# Side-chain changes in a minibinder for a DUF86 domain-containing protein

The target is a DUF86 domain-containing protein, or one domain of it: MRRDIKLYVNDILDAILAIEKFVEGMNFEKFKRDDKTSSAVIRKFEIIGEATKHIPDEIRQKYPNIPWKEMAGFRDKLIHFYFGIKYELVWNTIKIELPELKNKIEKVLKELGGE

The starting binder: DVVQHRLDILAFLIGGALNAEEAKKYADALLENYKEAKAKGVKFSKEKVLQFLREEINFVKNSDHHGPKIKKEVLEILEKLIEKIKAQ

Nothing here is measured experimentally; all structures and binding outcomes are computed predictions.

## 1. Lysine in place of Ile9

Q: The starting binder has no reliable modelled pose, so the contacts of its Ile9, in helix 1, are unknown. What happens to binding with lysine there?

A: Predicted binding improves greatly, and this variant becomes the template, the design that further changes build on. Lys9 lies against target Phe74 and Leu89 and forms a salt bridge with target Glu97. Lacking isoleucine's branch next to the backbone, it probably suits both the helix and this hydrophobic patch better.

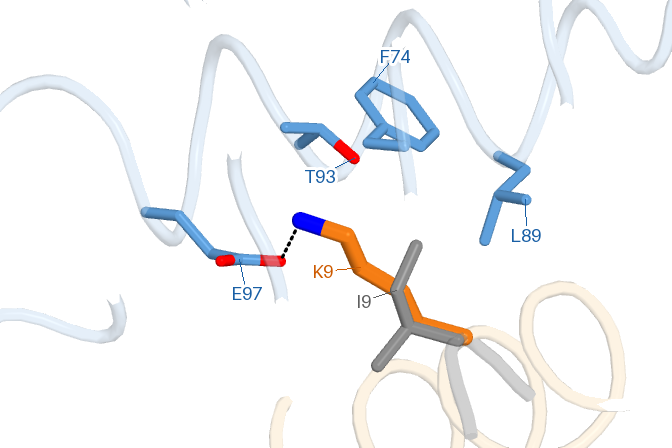
Lysine (new, orange) in place of Ile9 (old, gray), with target Phe74, Leu89, Thr93 and Glu97 in blue. In every panel, a dashed line is a polar contact in that particular model; a bond that most other predictions lack is treated as absent in the text.

## 2. Isoleucine in place of His5

Q: Binder His5, in helix 1, nestles among target Asn92, Thr93, Ile96 and Glu97, hydrogen bonding to the last. Does isoleucine in its place cost any binding?

A: Yes, the predicted loss is large, and His5 stays. No dependable pose emerges. Isoleucine cannot supply the hydrogen bond and probably fits this partly polar site poorly.

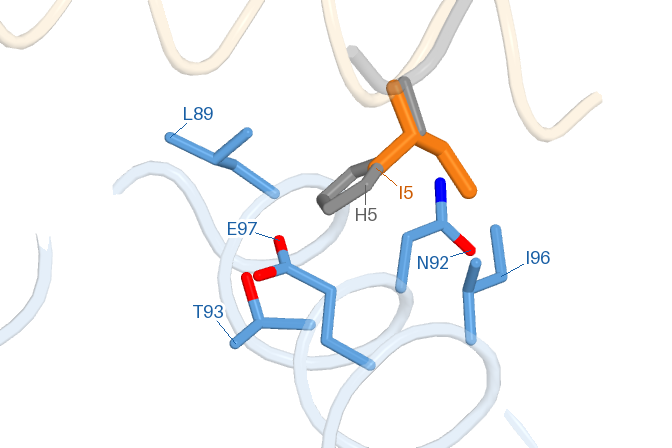
Isoleucine in place of His5, overlaid on the template's pose near target Asn92, Thr93, Ile96 and Glu97.

## 3. Tryptophan in place of Phe12

Q: Binder Phe12, in helix 1, contacts target Phe74, Lys77, Lys86 and Leu89, and its backbone hydrogen bonds to that Lys77. What does tryptophan here do to binding?

A: It sharply weakens predicted binding, so the template keeps Phe12. The variant cannot be placed with confidence, perhaps because the larger ring crowds a space that suits phenylalanine.

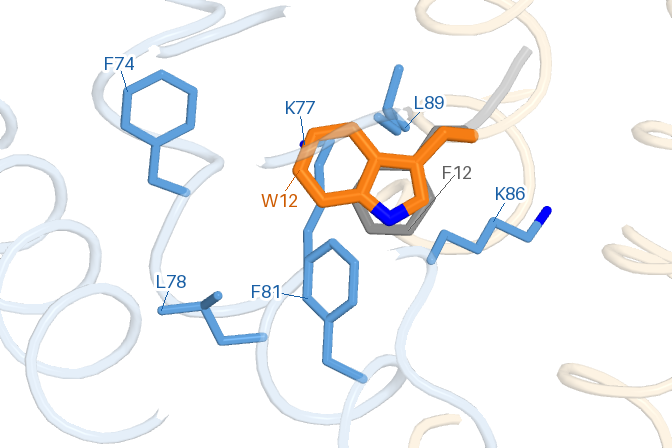
Tryptophan in place of Phe12, with target Phe74, Lys77, Leu78, Phe81, Lys86 and Leu89.

## 4. Arginine in place of Lys9, leucine in place of Phe59

Q: Binder Lys9 meets target Phe74, Leu89 and Glu97, while binder Phe59, in helix 3, rests on target Lys77, His80 and Phe83. With arginine and leucine in their respective places, where does the variant stand?

A: Far behind the template in predicted binding, and neither change is kept. Its pose is uncertain. Arginine's broad tip may fit badly, or leucine may cover less surface than the aromatic ring; the effects cannot be separated.

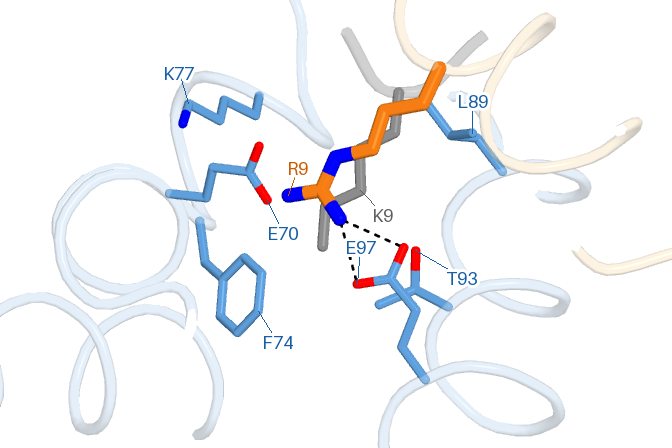
Arginine in place of Lys9, with target residues including Phe74, Leu89 and Glu97.

## 5. Asparagine in place of Glu22

Q: Binder Glu22, in helix 2, forms a salt bridge with target Lys69. What happens if we go with asparagine?

A: Computed binding gets much weaker, and Glu22 stays. No convincing complex remains. Asparagine is shorter and neutral, which suggests that negative charge near target Lys69 matters.

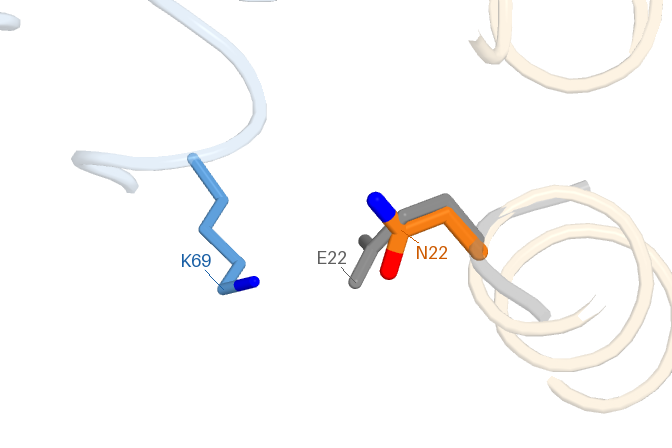
Asparagine in place of Glu22, overlaid on the template's pose near target Lys69.

## 6. Leucine in place of Lys9

Q: Binder Lys9 leans on target Phe74 and Leu89 and pairs with target Glu97. Does leucine here cost us anything?

A: No, it gains predicted binding and becomes the template. Leu9 keeps both hydrophobic contacts, while binder Arg6 takes over the salt bridge to target Glu97. Leucine plausibly suits the patch because it is nonpolar and, unlike isoleucine, branches farther from the backbone.

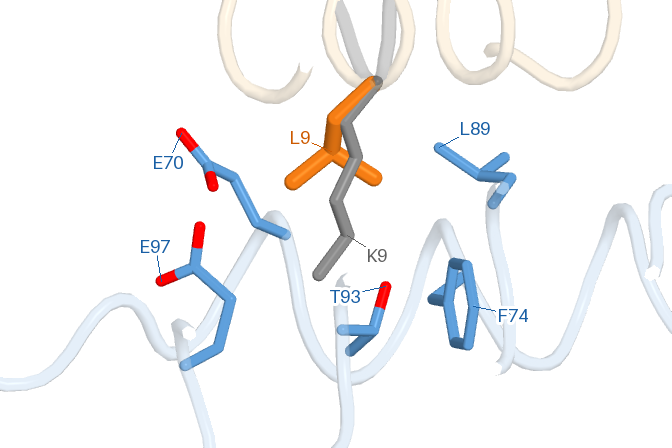
Leucine in place of Lys9, with target residues including Phe74, Leu89 and Glu97.

## 7. Asparagine in place of His5, tyrosine in place of Lys48

Q: Binder His5 touches target Asn92, Thr93, Ile96 and Glu97, and binder Lys48, in helix 3, forms a salt bridge with target Glu88. What do asparagine at 5 and tyrosine at 48 do together?

A: They weaken modelled binding greatly, and both are dropped. The binder has no clear placement. Loss of the histidine ring, the salt bridge or both could be responsible.

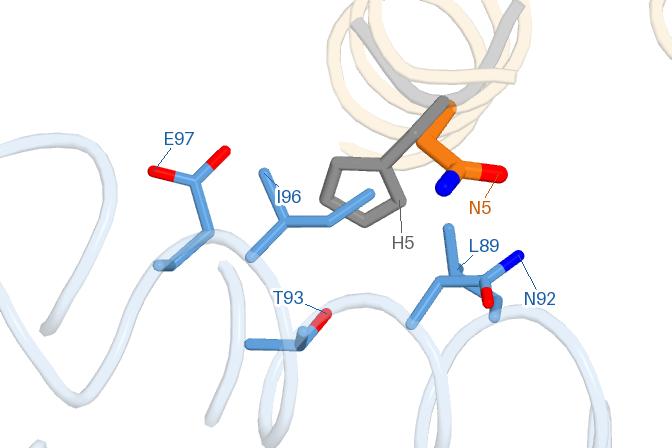
Asparagine in place of His5, overlaid on the template's pose near target Asn92, Thr93, Ile96 and Glu97.

## 8. Histidine in place of Leu10

Q: Binder Leu10, in helix 1, only grazes target Glu70. Where does a histidine variant stand relative to the template?

A: Behind it in predicted binding, so Leu10 stays. His10 hydrogen bonds to target Glu70, binder Arg6 trades its salt bridge with that residue for one with target Glu100, and binder Phe52 reaches target Leu89. Binder Phe59 and Ser63, however, lose contact with target Phe83. The losses seem to outweigh the gains.

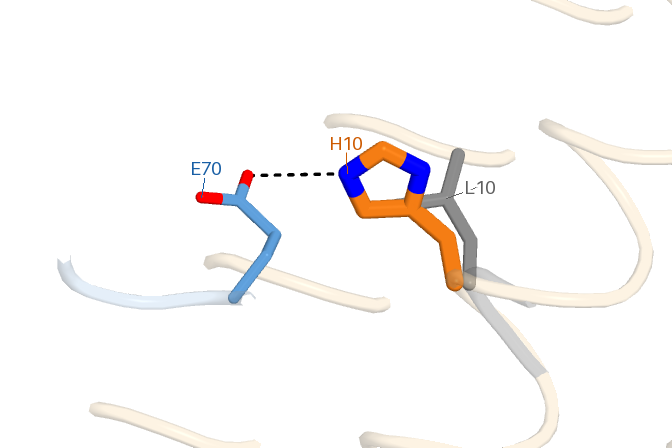
Histidine in place of Leu10, with target Glu70.

## 9. Valine in place of Leu13

Q: Binder Leu13, in helix 1, covers target Glu70, Gly73 and Phe74. What happens to binding with valine instead?

A: It is predicted to get far weaker, and Leu13 is retained. There is no trustworthy pose. Valine is probably too short to fill the space over the target's glycine, and it is less favorable in a helix.

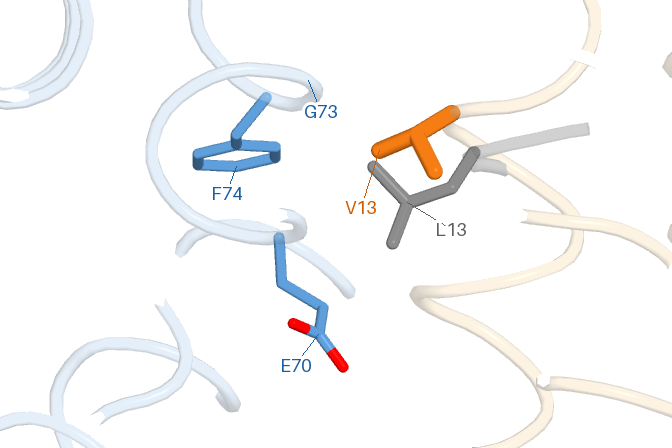
Valine in place of Leu13, with target Glu70, Gly73 and Phe74.

## 10. Threonine in place of His5

Q: Binder His5 sits against target Asn92, Thr93 and Ile96 and hydrogen bonds to target Glu97. Is there a cost to threonine here?

A: Yes, much of the predicted binding is lost, and the template is unchanged. The pose is unresolved. Threonine can hydrogen bond, but likely lacks histidine's reach and flat packing surface.

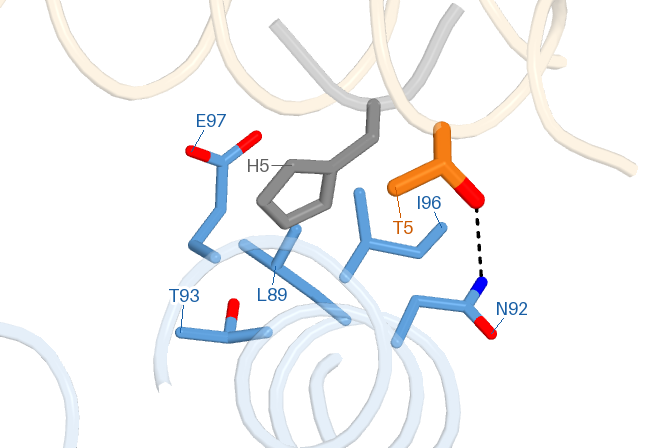
Threonine in place of His5, with target Leu89, Asn92, Thr93, Ile96 and Glu97.

## 11. Phenylalanine in place of His5

Q: The ring of binder His5 meets target Asn92, Thr93, Ile96 and Glu97. What does phenylalanine in its place do to binding?

A: It weakens computed binding severely, so His5 remains. No reliable arrangement is found. Phenylalanine offers a ring without a hydrogen bond donor, suggesting that the site needs histidine's shape and polarity together.

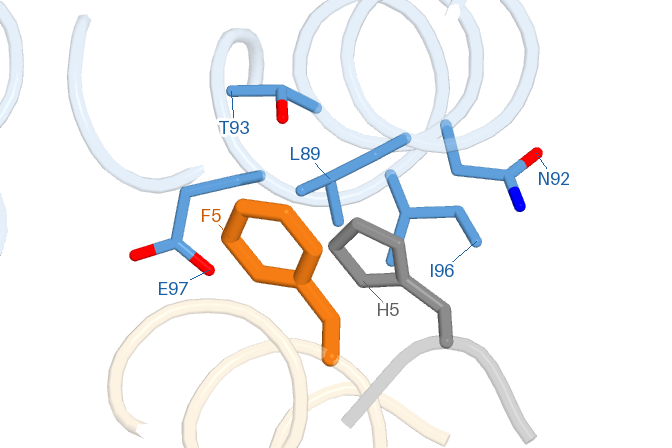
Phenylalanine in place of His5, with target Leu89, Asn92, Thr93, Ile96 and Glu97.

## 12. Tryptophan in place of Val2

Q: Binder Val2, early in helix 1, touches target Ile96. How does a tryptophan variant compare with the template?

A: It falls far behind in predicted binding, and Val2 stays. Its position on the target is uncertain. The bulky ring may prevent this end of the helix from settling against the surface.

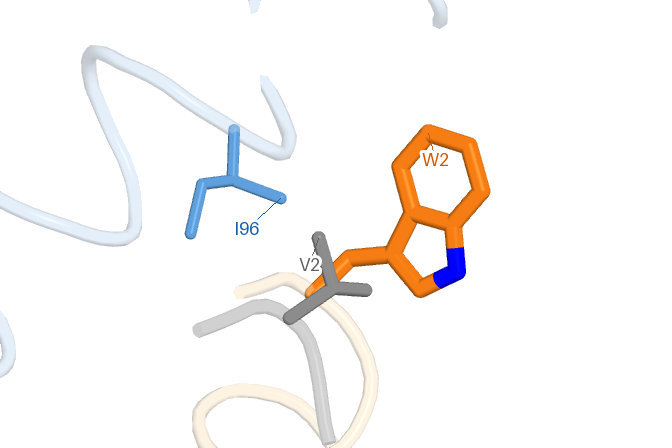
Tryptophan in place of Val2, with target Ile96.

## 13. Leucine in place of Glu56

Q: Binder Glu56, in helix 3, makes a salt bridge with target Lys77. What happens if leucine takes its place?

A: Expected binding drops steeply, and Glu56 is kept. The complex is no longer well defined. Leucine probably leaves the target's lysine without a charge partner beside binder Phe12 and Phe59.

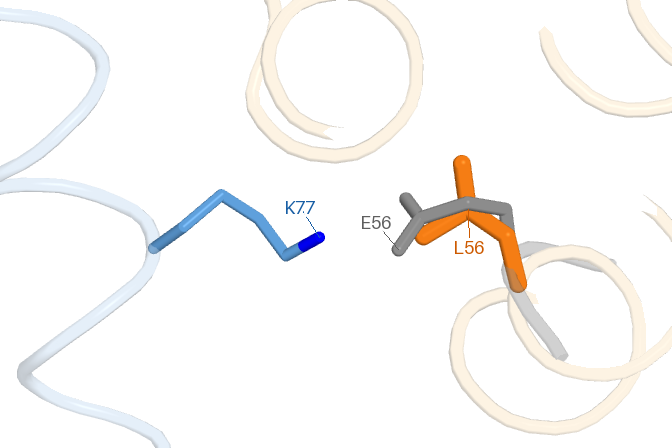
Leucine in place of Glu56, overlaid on the template's pose near target Lys77.

## 14. Tryptophan in place of Phe12, with Leu9 present

Q: In the Leu9 template, binder Phe12 still contacts target Phe74, Lys77, Lys86 and Leu89. Does tryptophan cost anything in this setting?

A: Yes, predicted binding suffers heavily, and Phe12 stays. Trp12 keeps those contacts and the backbone hydrogen bond, and adds target Leu78, but binder Asn62 and Ser63 lose touch with target Phe83. The extra bulk may displace the end of helix 3.

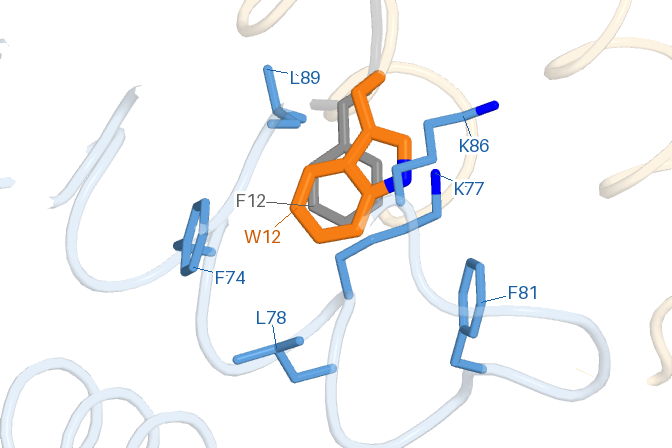
Tryptophan in place of Phe12, with target Phe74, Lys77, Leu78, Phe81, Lys86 and Leu89.

## 15. Glutamate in place of Lys25, tyrosine in place of Phe52

Q: Binder Lys25, in helix 2, has no lasting target contact, and binder Phe52, in helix 3, lies along target Lys86. What do glutamate at 25 and tyrosine at 52 do to binding?

A: They strengthen predicted binding, and both enter the template. Glu25 forms a salt bridge with target Lys69, whose backbone gains a hydrogen bond from binder Tyr26. Tyr52 stays against target Lys86. Better charge matching is a plausible cause, though neither change is tested alone.

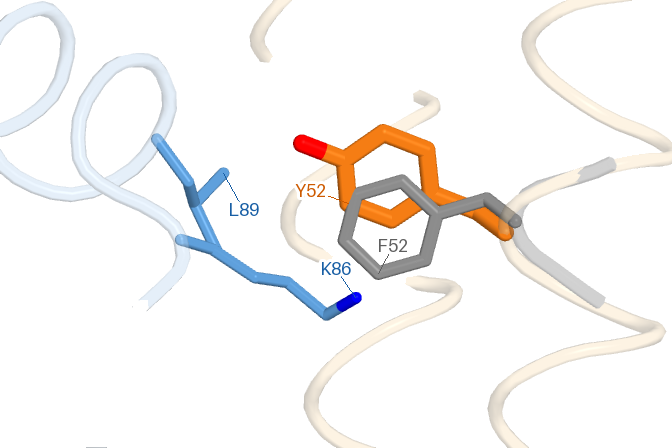
Tyrosine in place of Phe52, with target Lys86 and Leu89.

## 16. Glutamate in place of Asn58

Q: Binder Asn58, in helix 3, just brushes target Phe83. Where does glutamate here leave the variant?

A: About level in predicted binding, so the template keeps Asn58. Glu58 makes no consistent target contact, and the position probably contributes little with either residue.

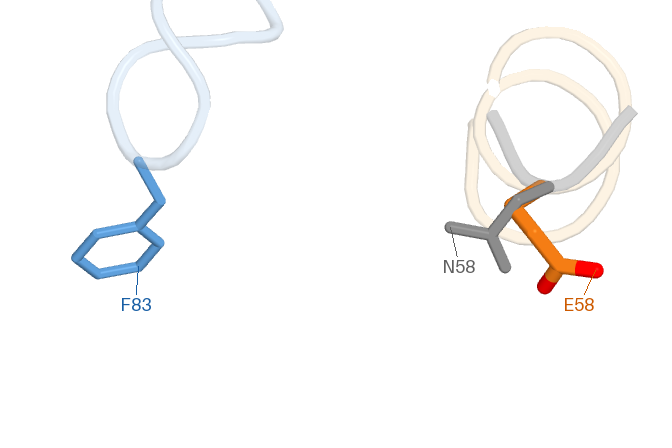
Glutamate in place of Asn58, with target Phe83.

## 17. Methionine in place of His65

Q: Binder His65, in a loop, hydrogen bonds to target His80. What happens to binding with methionine there?

A: The prediction is roughly unchanged, and His65 stays. Met65 rests against target Asp76 and His80, and this packing may offset the lost hydrogen bond.

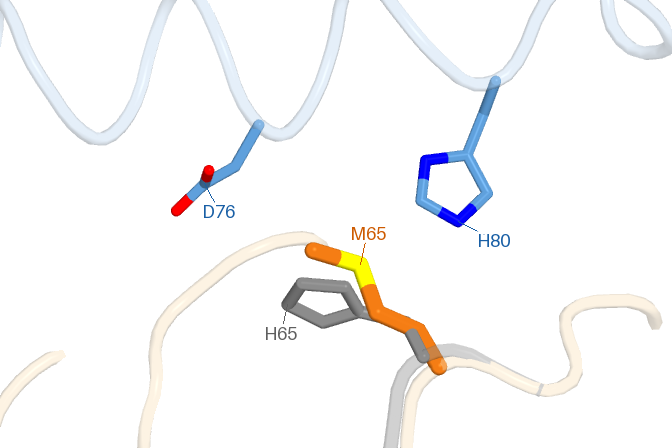
Methionine in place of His65, with target Asp76 and His80.

## 18. Aspartate in place of Gly16

Q: Binder Gly16, in helix 1, makes only glancing contact with target Asp76 and Lys77. Does aspartate here cost any binding?

A: Yes, the computed loss is large, and Gly16 remains. The variant has no credible pose. There may be little room for a side chain, and target Asp76 could repel the added charge.

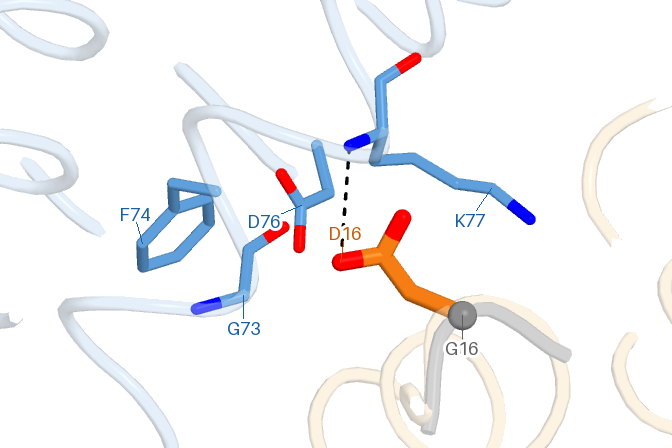
Aspartate in place of Gly16, with target Gly73, Phe74, Asp76 and Lys77.

## The best design and what the target wants

The best design is variant 15, which differs from the start by Leu9, Glu25 and Tyr52. It has a confidently modelled interface and is predicted to bind far better than the start.

Its sequence: DVVQHRLDLLAFLIGGALNAEEAKEYADALLENYKEAKAKGVKFSKEKVLQYLREEINFVKNSDHHGPKIKKEVLEILEKLIEKIKAQ

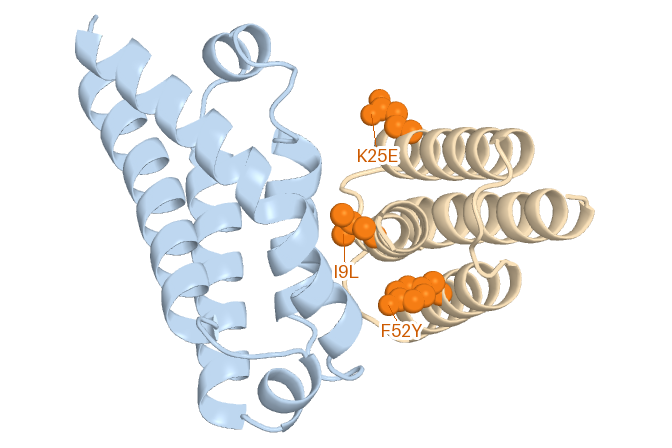
The final complex, with the target pale blue, the binder pale orange and side chains that differ from the start as orange spheres.

The predictions favor a closely fitted helix 1. Binder Leu9, Phe12 and Leu13 cover the hydrophobic surface around target Phe74 and Leu89, and the compact binder Val2 meets target Ile96. Position 5 does best with histidine, which both packs and hydrogen bonds to target Glu97.

Around this core, they favor complementary charges: binder Glu56 for target Lys77, and glutamate in helix 2 for target Lys69. The final model also pairs binder Arg6 with target Glu70 and Glu97, binder Lys48 with target Glu88, and binder Glu55 with target Lys86. Binder Tyr52 and Phe59 add aromatic packing against the target's loop residues, though no variant isolates these further contacts.

Binder positions 58 and 65 tolerate the changes tried. The predictions disfavor tryptophan at 2 or 12, isoleucine at 9, histidine at 10, valine at 13, aspartate at 16, and the uncharged replacements tried at 22 and 56.